Engineer: The target is a DUF1904 family protein from Odoribacteraceae, possibly just one domain: MPFFKFHFVEASRMAGVSRRMADRLQETIGCPREHIVFELIHSSVVEDVTIKSGNDWPYVEVDYFERPPEVQHEVAKVIYECLMAAGYQNSDVYFRYLTPENYYENGACLK

The starting binder is a nanobody, numbered sequentially: QVQLVESGGGLVQAGGSLRLSCAASGFRFDPERMAWYRQAPGKEREWVAAIIAVTGSTKYADSVKGRFTISRDNAKNTVYLQMNSLKPEDTAVYYCYVFVYRQYWGQGTQVTVSA

Folding the sequences together gives this model.
């Protein structure tokens, strides 16, 4: 089950590319379609004494169970290309790995 | 215990065919992605082909497109690699791969293609 957390992405722009991104991510990752959910994270940036919301450089946290490098490269490529289609010329994507020993669904360990 | 057992490797002349099989057992959950990888002596392991269980979609590395076919027998929980028009550069140990919350690898089966 992958978790996609998008920072500094406008909801309307994300909605416009979400179907294409989900289709491509399912084909790359191979999980059930209902497992592909895009969470939008809204936050403020403090720079010196100025509070800002959003910028033109989104970043994406991907928490998922580790796949081979070629799959991970393609996931990163799909996210980048879809964000480009949404009007974001720059973006960062990084990965954190879940393990079945550390994952609980309805109180039950996946292990 | 999860087990992946490959079979079907061997020695074949260039232009020939082989069919690899991978019998998968012991999984608590249904596999999501099944694939074949290969490793030639002195080289890194490389991806060859994959099948996505929920959609039935298949994908191939450029070097094998049109020559190799990955397929699955859901009833026997077995994945296959039909290798046609074999070339000496296809010589490698072929590994079965299954993903379901963790990566699982088979022990490998040797394919040798002679000129």
């Amino acid at each position: 089950m992958p978790f996609f957390k998008f920072h500094f992405v406008e909801a309307s722009r994300m909605a416009g590319v979400s179907r294409r991104m989900a289709d491509r991510l399912q084909e790359t990752i191979g999980c059930p379609r209902e497992h592909i959910v895009f969470e939008l994270i809204h936050s403020s940036v403090v720079e010196d004494v100025t509070i800002k919301s959003g910028n033109d450089w989104p970043y994406v946290e991907v928490d998922y169970f580790e796949r081979p490098p070629e799959v991970q490269h393609e996931v990163a490529k799909v996210i980048y290309e879809c964000l480009m289609a949404a009007g974001y010329q720059n973006s960062d994507v990084y990965f954190r790995y879940l393990t079945p020993e550390n994952y609980y669904e309805n109180g039950a360990c996946l292990k | 215990q999860v087990q992946l057992v490959e079979s079907g490797g061997g020695l074949v002349q260039a232009g020939g065919s082989l069919r690899l099989s991978c019998a998968a057992s012991g999984f608590r959950f249904d596999p999501e992605r099944m694939a074949w990888y290969r490793q030639a002596p002195g080289k890194e392991r490389e991806w060859v082909a994959a099948i996505i269980a929920v959609t039935g979609s298949t994908k191939y590395a450029d070097s094998v497109k049109g020559r190799f076919t990955i397929s699955r027998d859901n009833a026997k929980n077995t994945v296959y690699l039909q290798m046609n028009s074999l070339k000496p550069e296809d010589t490698a140990v072929y590994y079965c791969y299954v993903f379901v919350y963790r990566q699982y690898w088979g022990q490998g089966t040797q394919v040798t293609v002679s000129a």

Where does it sit?

Analyst: Across the target's helical residues Glu27, Glu70 and Val71, and loops around Gly30, Phe65 to Pro68, and Leu110. All three CDRs take part, along with framework Tyr37 and Trp47. Every structure and outcome here is predicted, with no binding measured. Each trial modifies the incumbent, the best design so far.

Engineer: In CDR2, Lys59 hydrogen-bonds to the backbone of target Glu27. What happens to affinity with K59E?

Analyst: Predicted affinity falls. Glu59 finds no stable contact, probably because a carboxylate cannot donate that bond and brings negative charge near Glu27. Lys59 stays.

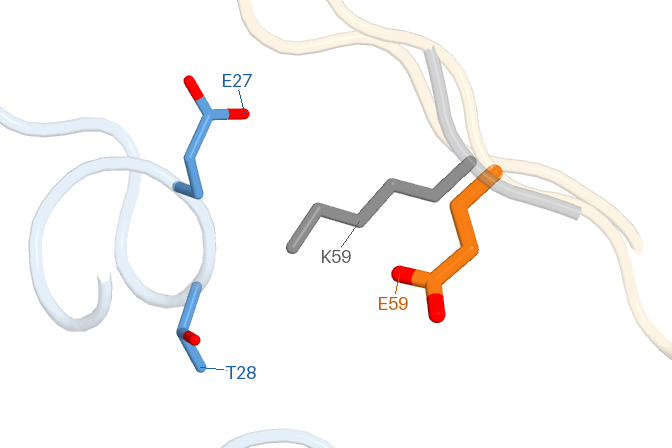
K59E beside target Glu27 and Thr28, with the old side chain gray, the new one orange and target residues blue. Here and below, any dashes link polar atoms that lie close in one sampled model; some don't hold up in repeat predictions, and the text doesn't count them.

Engineer: CDR1's Arg33 packs against target Val71, and CDR3's Tyr101 against target Phe65 and Leu110. Is R33Y with Y101F tighter or looser?

Analyst: Neither; predicted affinity about matches the incumbent's. Phe101 keeps those partners, while Tyr33 only grazes target Thr28, Ile29 and Val71. The pair is dropped.

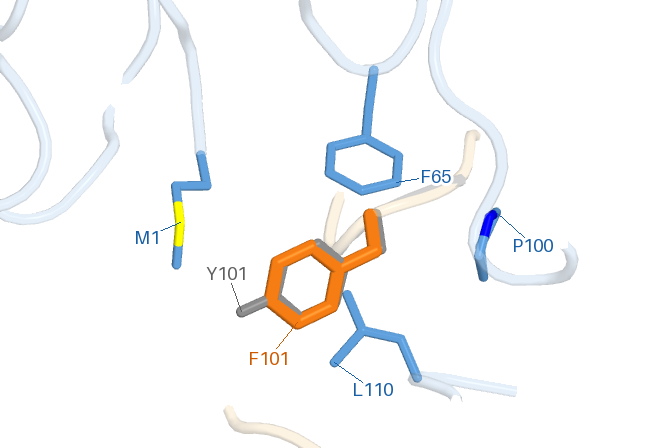
Y101F with target Met1, Phe65, Pro100 and Leu110.

Engineer: Suppose I say R33Y alone, replacing that arginine against Val71, would impair recognition. True?

Analyst: Not true; predicted recognition improves, and Tyr33 is carried forward. It packs on target Val71, whose nonpolar surface plausibly suits a ring better than a charge. Y101F apparently cancels this gain when they are paired.

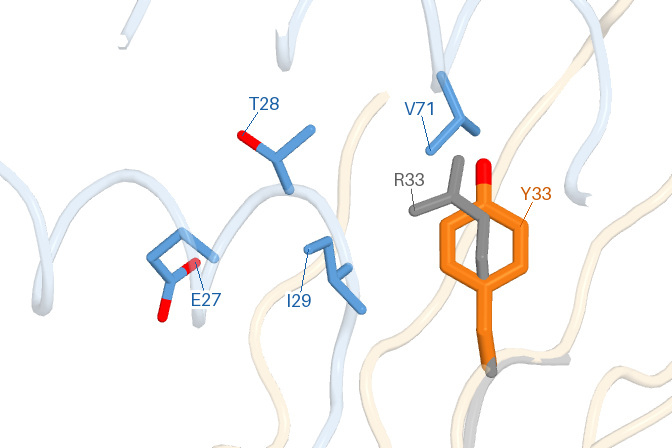
R33Y with target Thr28, Ile29 and Val71.

Engineer: I only have budget for improvements. CDR1's Phe29 rests on target Leu110. Does F29Y qualify?

Analyst: It doesn't; predicted binding is about flat, so Phe29 stays. Tyrosine keeps the packing and hydrogen-bonds to Leu110's backbone, but binder Arg28 loses its bonds to the backbone there, perhaps an even trade.

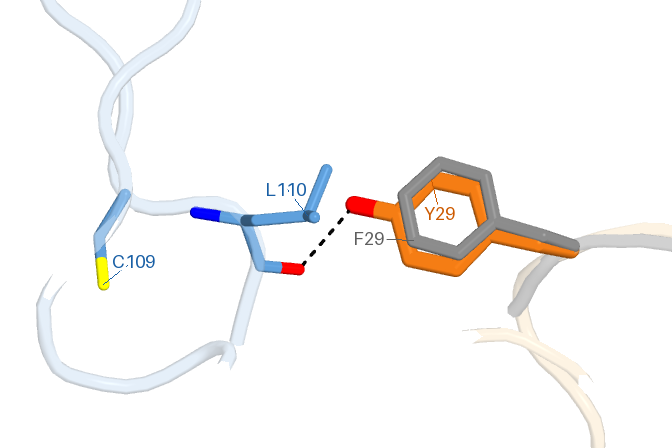
F29Y with target Cys109 and Leu110.

Engineer: CDR3's Arg102 packs on target Pro100 and forms a salt bridge with target Glu101. Does combining R102G with F29Y sacrifice strength?

Analyst: No, predicted strength improves, and both are kept. Gly102 only brushes target Phe65. Tyr29 packs on Leu110 and hydrogen-bonds to target Glu105, while binder Ile52 and Tyr101 pick up target Glu27 and Met1, respectively. Since F29Y alone is neutral, the gain comes from R102G or the combination, possibly because glycine lets CDR3 settle differently.

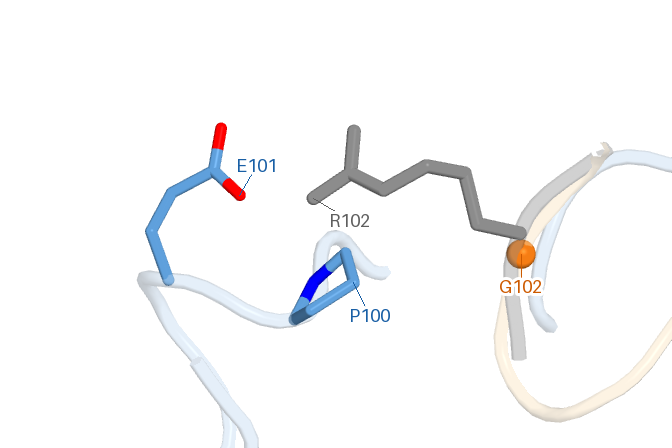
R102G with target Pro100 and Glu101.

Engineer: Evaluate Y97I, in CDR3, where the tyrosine lies against target Pro68.

Analyst: It probably underperforms the incumbent by a wide margin. Ile97 holds no lasting contact, and binder Lys59 loses its bond to target Glu27. Aromatic rings stack well on proline, and isoleucine likely falls short. Tyr97 remains.

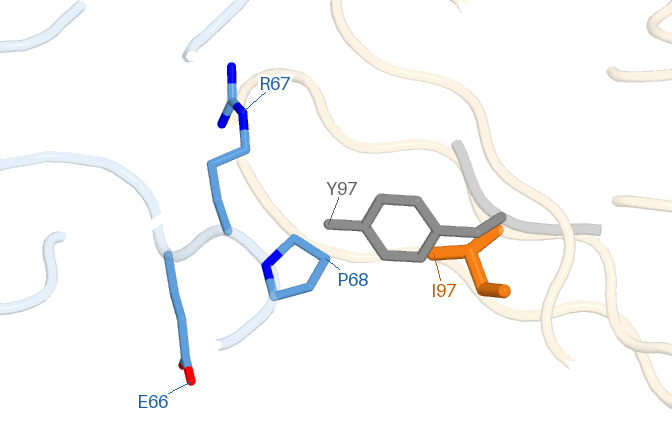
Y97I with target Glu66, Arg67 and Pro68.

Engineer: Binder Tyr29 packs on target Leu110 and bonds to Glu105. What does Y29L do to affinity?

Analyst: Predicted affinity falls sharply, so Tyr29 stays. Leucine holds neither contact. Given that phenylalanine serves about as well as tyrosine, the missing ring probably matters more than the hydroxyl.

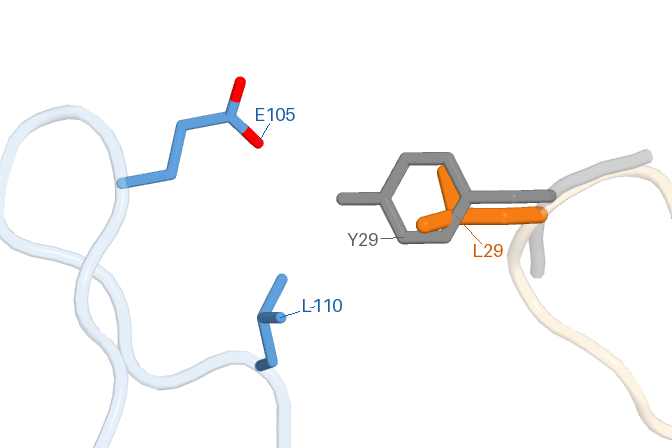
Y29L with target Glu105 and Leu110.

Engineer: CDR2's Ile52 sits against target Glu27 and Gly30. Is I52H tighter or looser?

Analyst: Much looser in the prediction, and it is discarded. His52 bonds to Glu27's backbone and packs on target Ile29 and Gly30. However, binder Thr55 and Tyr29 lose their hydrogen bonds, and Tyr33 leaves target Val71. The ring seems to gain contacts by disturbing others.

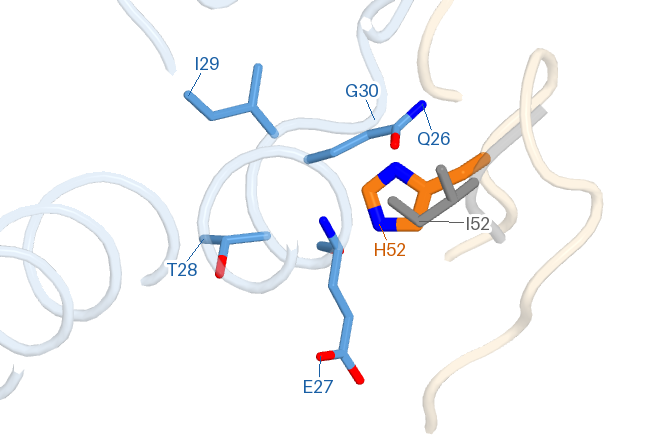
I52H with target Glu27, Ile29 and Gly30.

Engineer: Thr55, also in CDR2, packs on target Glu27 and hydrogen-bonds to it. T55R would impair recognition: true?

Analyst: True, predicted recognition suffers. Despite its complementary charge, Arg55 only skims target Gln26 and Glu27. It is probably too long to reproduce threonine's close hydrogen bond, so Thr55 stays.

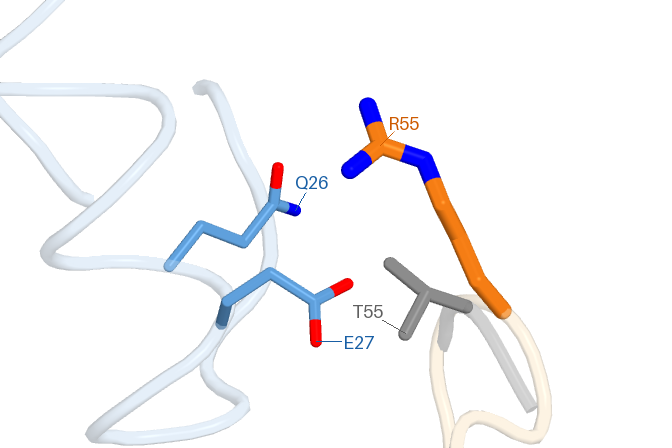
T55R with target Gln26 and Glu27.

Engineer: Does T55V, replacing the same Glu27-bonded threonine, qualify for my budget?

Analyst: It doesn't; predicted binding goes down. Valine packs on target Gln26 and Glu27 but cannot make the hydrogen bond, and binder Tyr29 loses its bond to target Glu105. As valine nearly matches threonine's shape, the hydroxyl looks important.

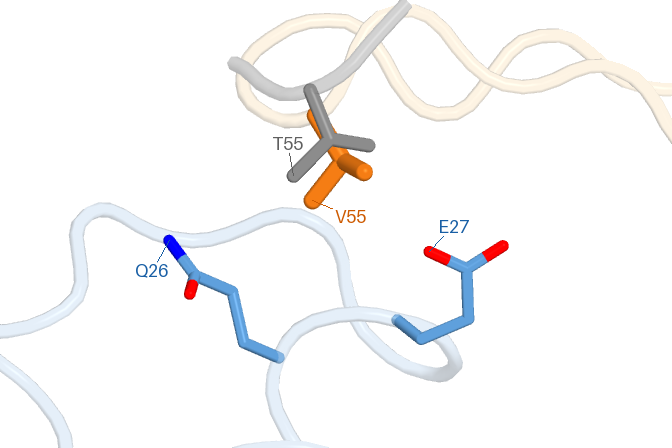
T55V with target Gln26 and Glu27.

Engineer: CDR3's Phe99 packs against target Phe65 and Arg67. Does F99A sacrifice strength?

Analyst: No, predicted strength improves, making this the incumbent. Ala99 keeps only Arg67, which binder Tyr33 now reaches too. Binder Arg28 bonds to the backbone of target Lys111, and Tyr29 switches from Glu105 to Leu110's backbone. Although binder Tyr101 and Gln103 shed some packing, removing bulk may let CDR1 seat better.

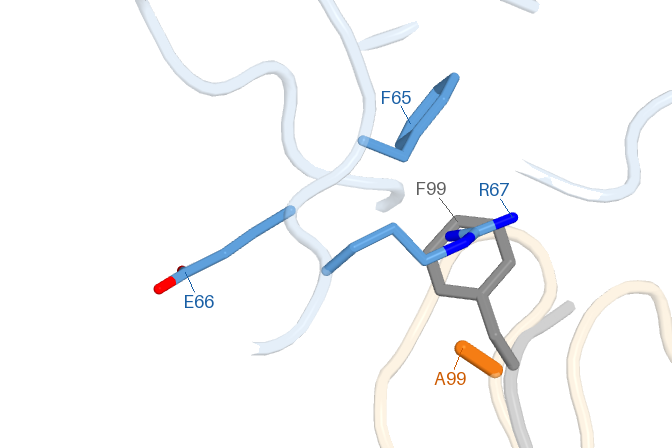
F99A with target Phe65, Glu66 and Arg67.

Engineer: In CDR2, Ala53 has no stable contact, and Val54 grazes target Gln26, Gly30 and Pro32. Evaluate A53V with V54P.

Analyst: The pair probably matches the incumbent, which stands. Val53 stays off the target. Pro54 packs on Gly30 and binder Glu32 gains Pro32, but binder Ile52 loses Gly30 and Tyr29 its backbone bond. These shifts may balance.

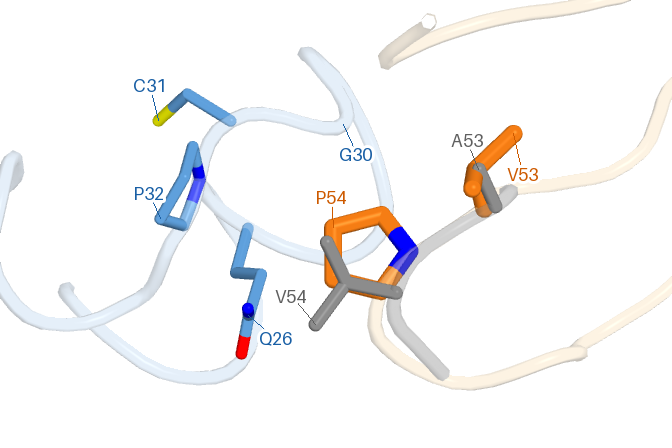
A53V and V54P with target Gln26, Gly30, Cys31 and Pro32.

Engineer: Binder Tyr29 packs on and bonds to target Leu110, while Tyr101 touches target Phe65, Pro100 and Leu110. What happens with Y29G plus Y101F?

Analyst: Predicted affinity falls, and both tyrosines stay. Phe101 keeps its partners, whereas Gly29 loses hold of the target. That points toward the missing ring at 29, though this trial cannot separate the substitutions.

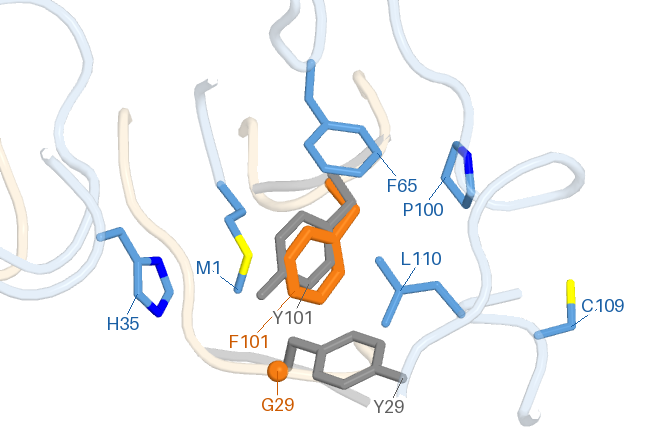
Y29G and Y101F with target Phe65, Pro100 and Leu110.

Engineer: Back to binder Ile52, against target Glu27 and Gly30. Is I52F tighter or looser?

Analyst: Looser, as modelled, so isoleucine stays. Phe52 keeps both partners and adds target Thr28, but binder Thr55 loses its packing and bond to Glu27. Histidine breaks that bond too, suggesting that rings here crowd the neighboring threonine.

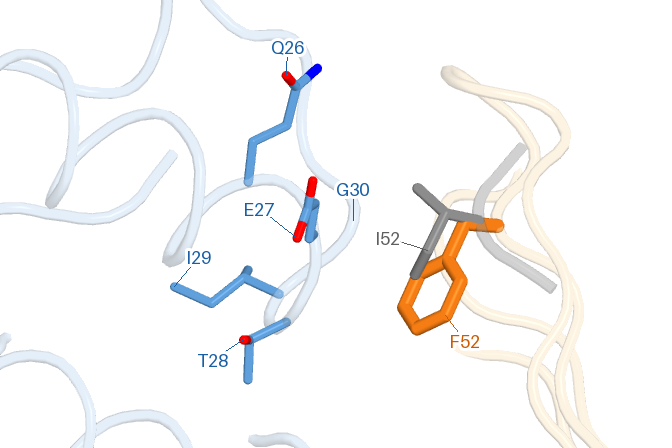
I52F with target Glu27, Thr28 and Gly30.

Engineer: V54P alone, where valine skims target Gln26, Gly30 and Pro32, would impair recognition. True?

Analyst: Not true; predicted recognition stays roughly steady. Pro54 takes up Gly30 as binder Ile52 releases it, apparently just a handover. The incumbent keeps Val54.

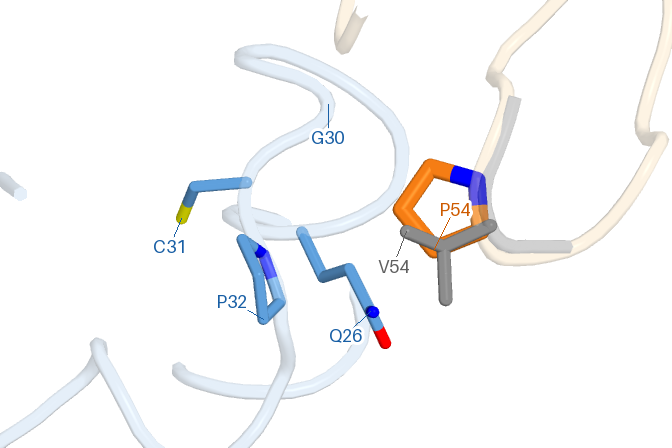
V54P with target Gln26, Gly30 and Pro32.

Engineer: CDR1's Asp30 has no lasting target contact. Is D30P worth my budget?

Analyst: No; predicted binding is essentially flat. Pro30 doesn't engage the target either, and the loop seems to tolerate its rigidity. Asp30 stays.

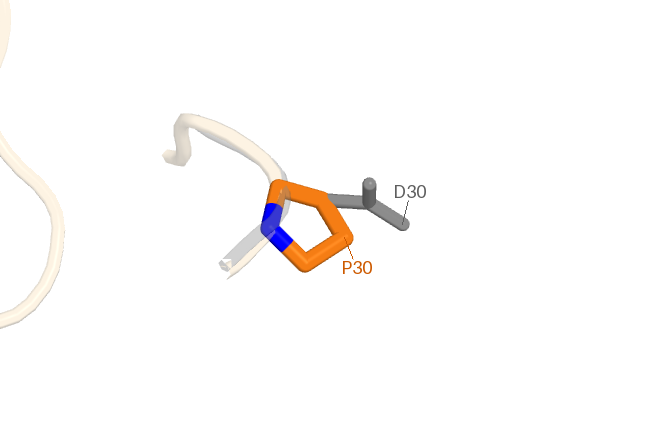
D30P, with no target residue close enough to draw.

Engineer: Does A53V alone sacrifice strength, given that binder Ala53 has no stable target partner?

Analyst: No, predicted strength is preserved, with no clear gain. Val53 also finds no partner, so its extra bulk probably goes unused. Alanine stays.

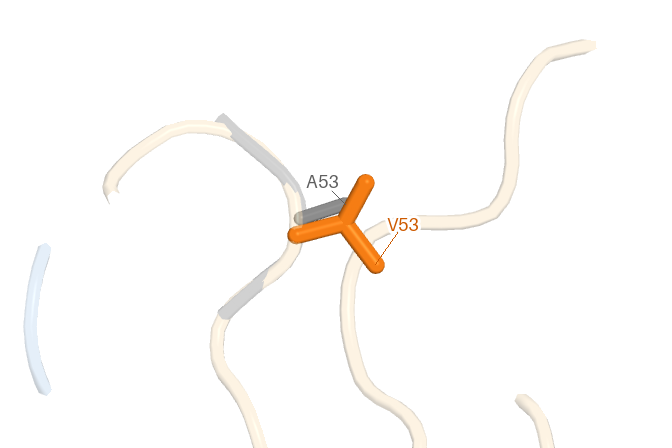
A53V, with no target residue near enough to show.

Engineer: Binder Ala99 packs on target Arg67. Evaluate A99W.

Analyst: It probably underperforms the incumbent badly and is dropped. Trp99 packs on target Phe65 and Arg67 and bonds to Glu66's backbone. Yet binder Arg28 and Tyr29 lose their bonds to the backbone of target Lys111 and Leu110, and Glu32 leaves target Gly30. Alanine, phenylalanine and tryptophan fare progressively worse, suggesting that bulk here displaces CDR1.

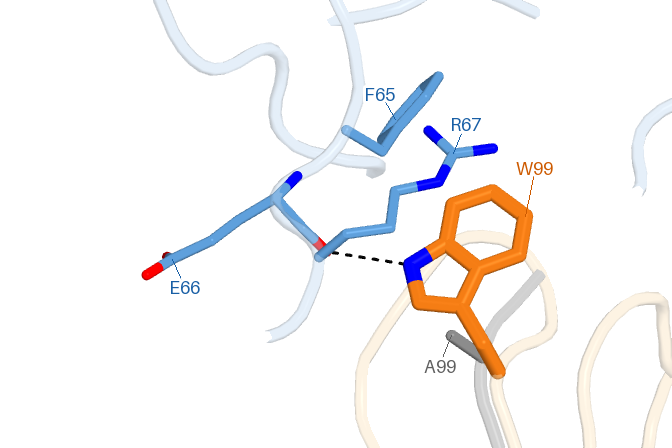
A99W with target Phe65, Glu66 and Arg67.

Engineer: Which design comes out best?

Analyst: The one carrying F29Y, R33Y, F99A and R102G, predicted to bind far better than the start, with a confidently modelled interface: QVQLVESGGGLVQAGGSLRLSCAASGFRYDPEYMAWYRQAPGKEREWVAAIIAVTGSTKYADSVKGRFTISRDNAKNTVYLQMNSLKPEDTAVYYCYVAVYGQYWGQGTQVTVSA

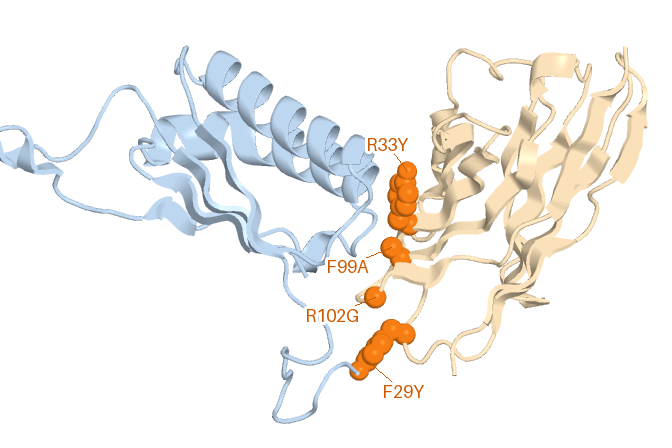
The final complex, with the target pale blue, the binder pale orange and side chains that differ from the start as orange spheres.

Engineer: So what does this target want from a binder?

Analyst: The predictions favor aromatic rings at binder position 29 against target Leu110, at 33 against Val71 and Arg67, and at 97 against Pro68. Tyr101 covers target Phe65, Pro100 and Leu110, and seems worth keeping as tyrosine. Around target Glu27, they favor hydrogen-bond donors at binder Thr55 and Lys59, with isoleucine at 52. In CDR3, they favor a small residue at 99, and glycine at 102 when paired with Tyr29.

Other binder contacts persist but go untested: Arg28 with the target's C-terminal backbone, Glu32's salt bridge to Arg67, Ser57 with Glu27, and Tyr37 and Trp47 with Glu70. The substitutions tried at 30, 53 and 54 matter little.

The predictions argue against removing the rings at 29 or 97, an acid at 59, arginine or valine at 55, and rings at 52 or 99, where added contacts come at the expense of others.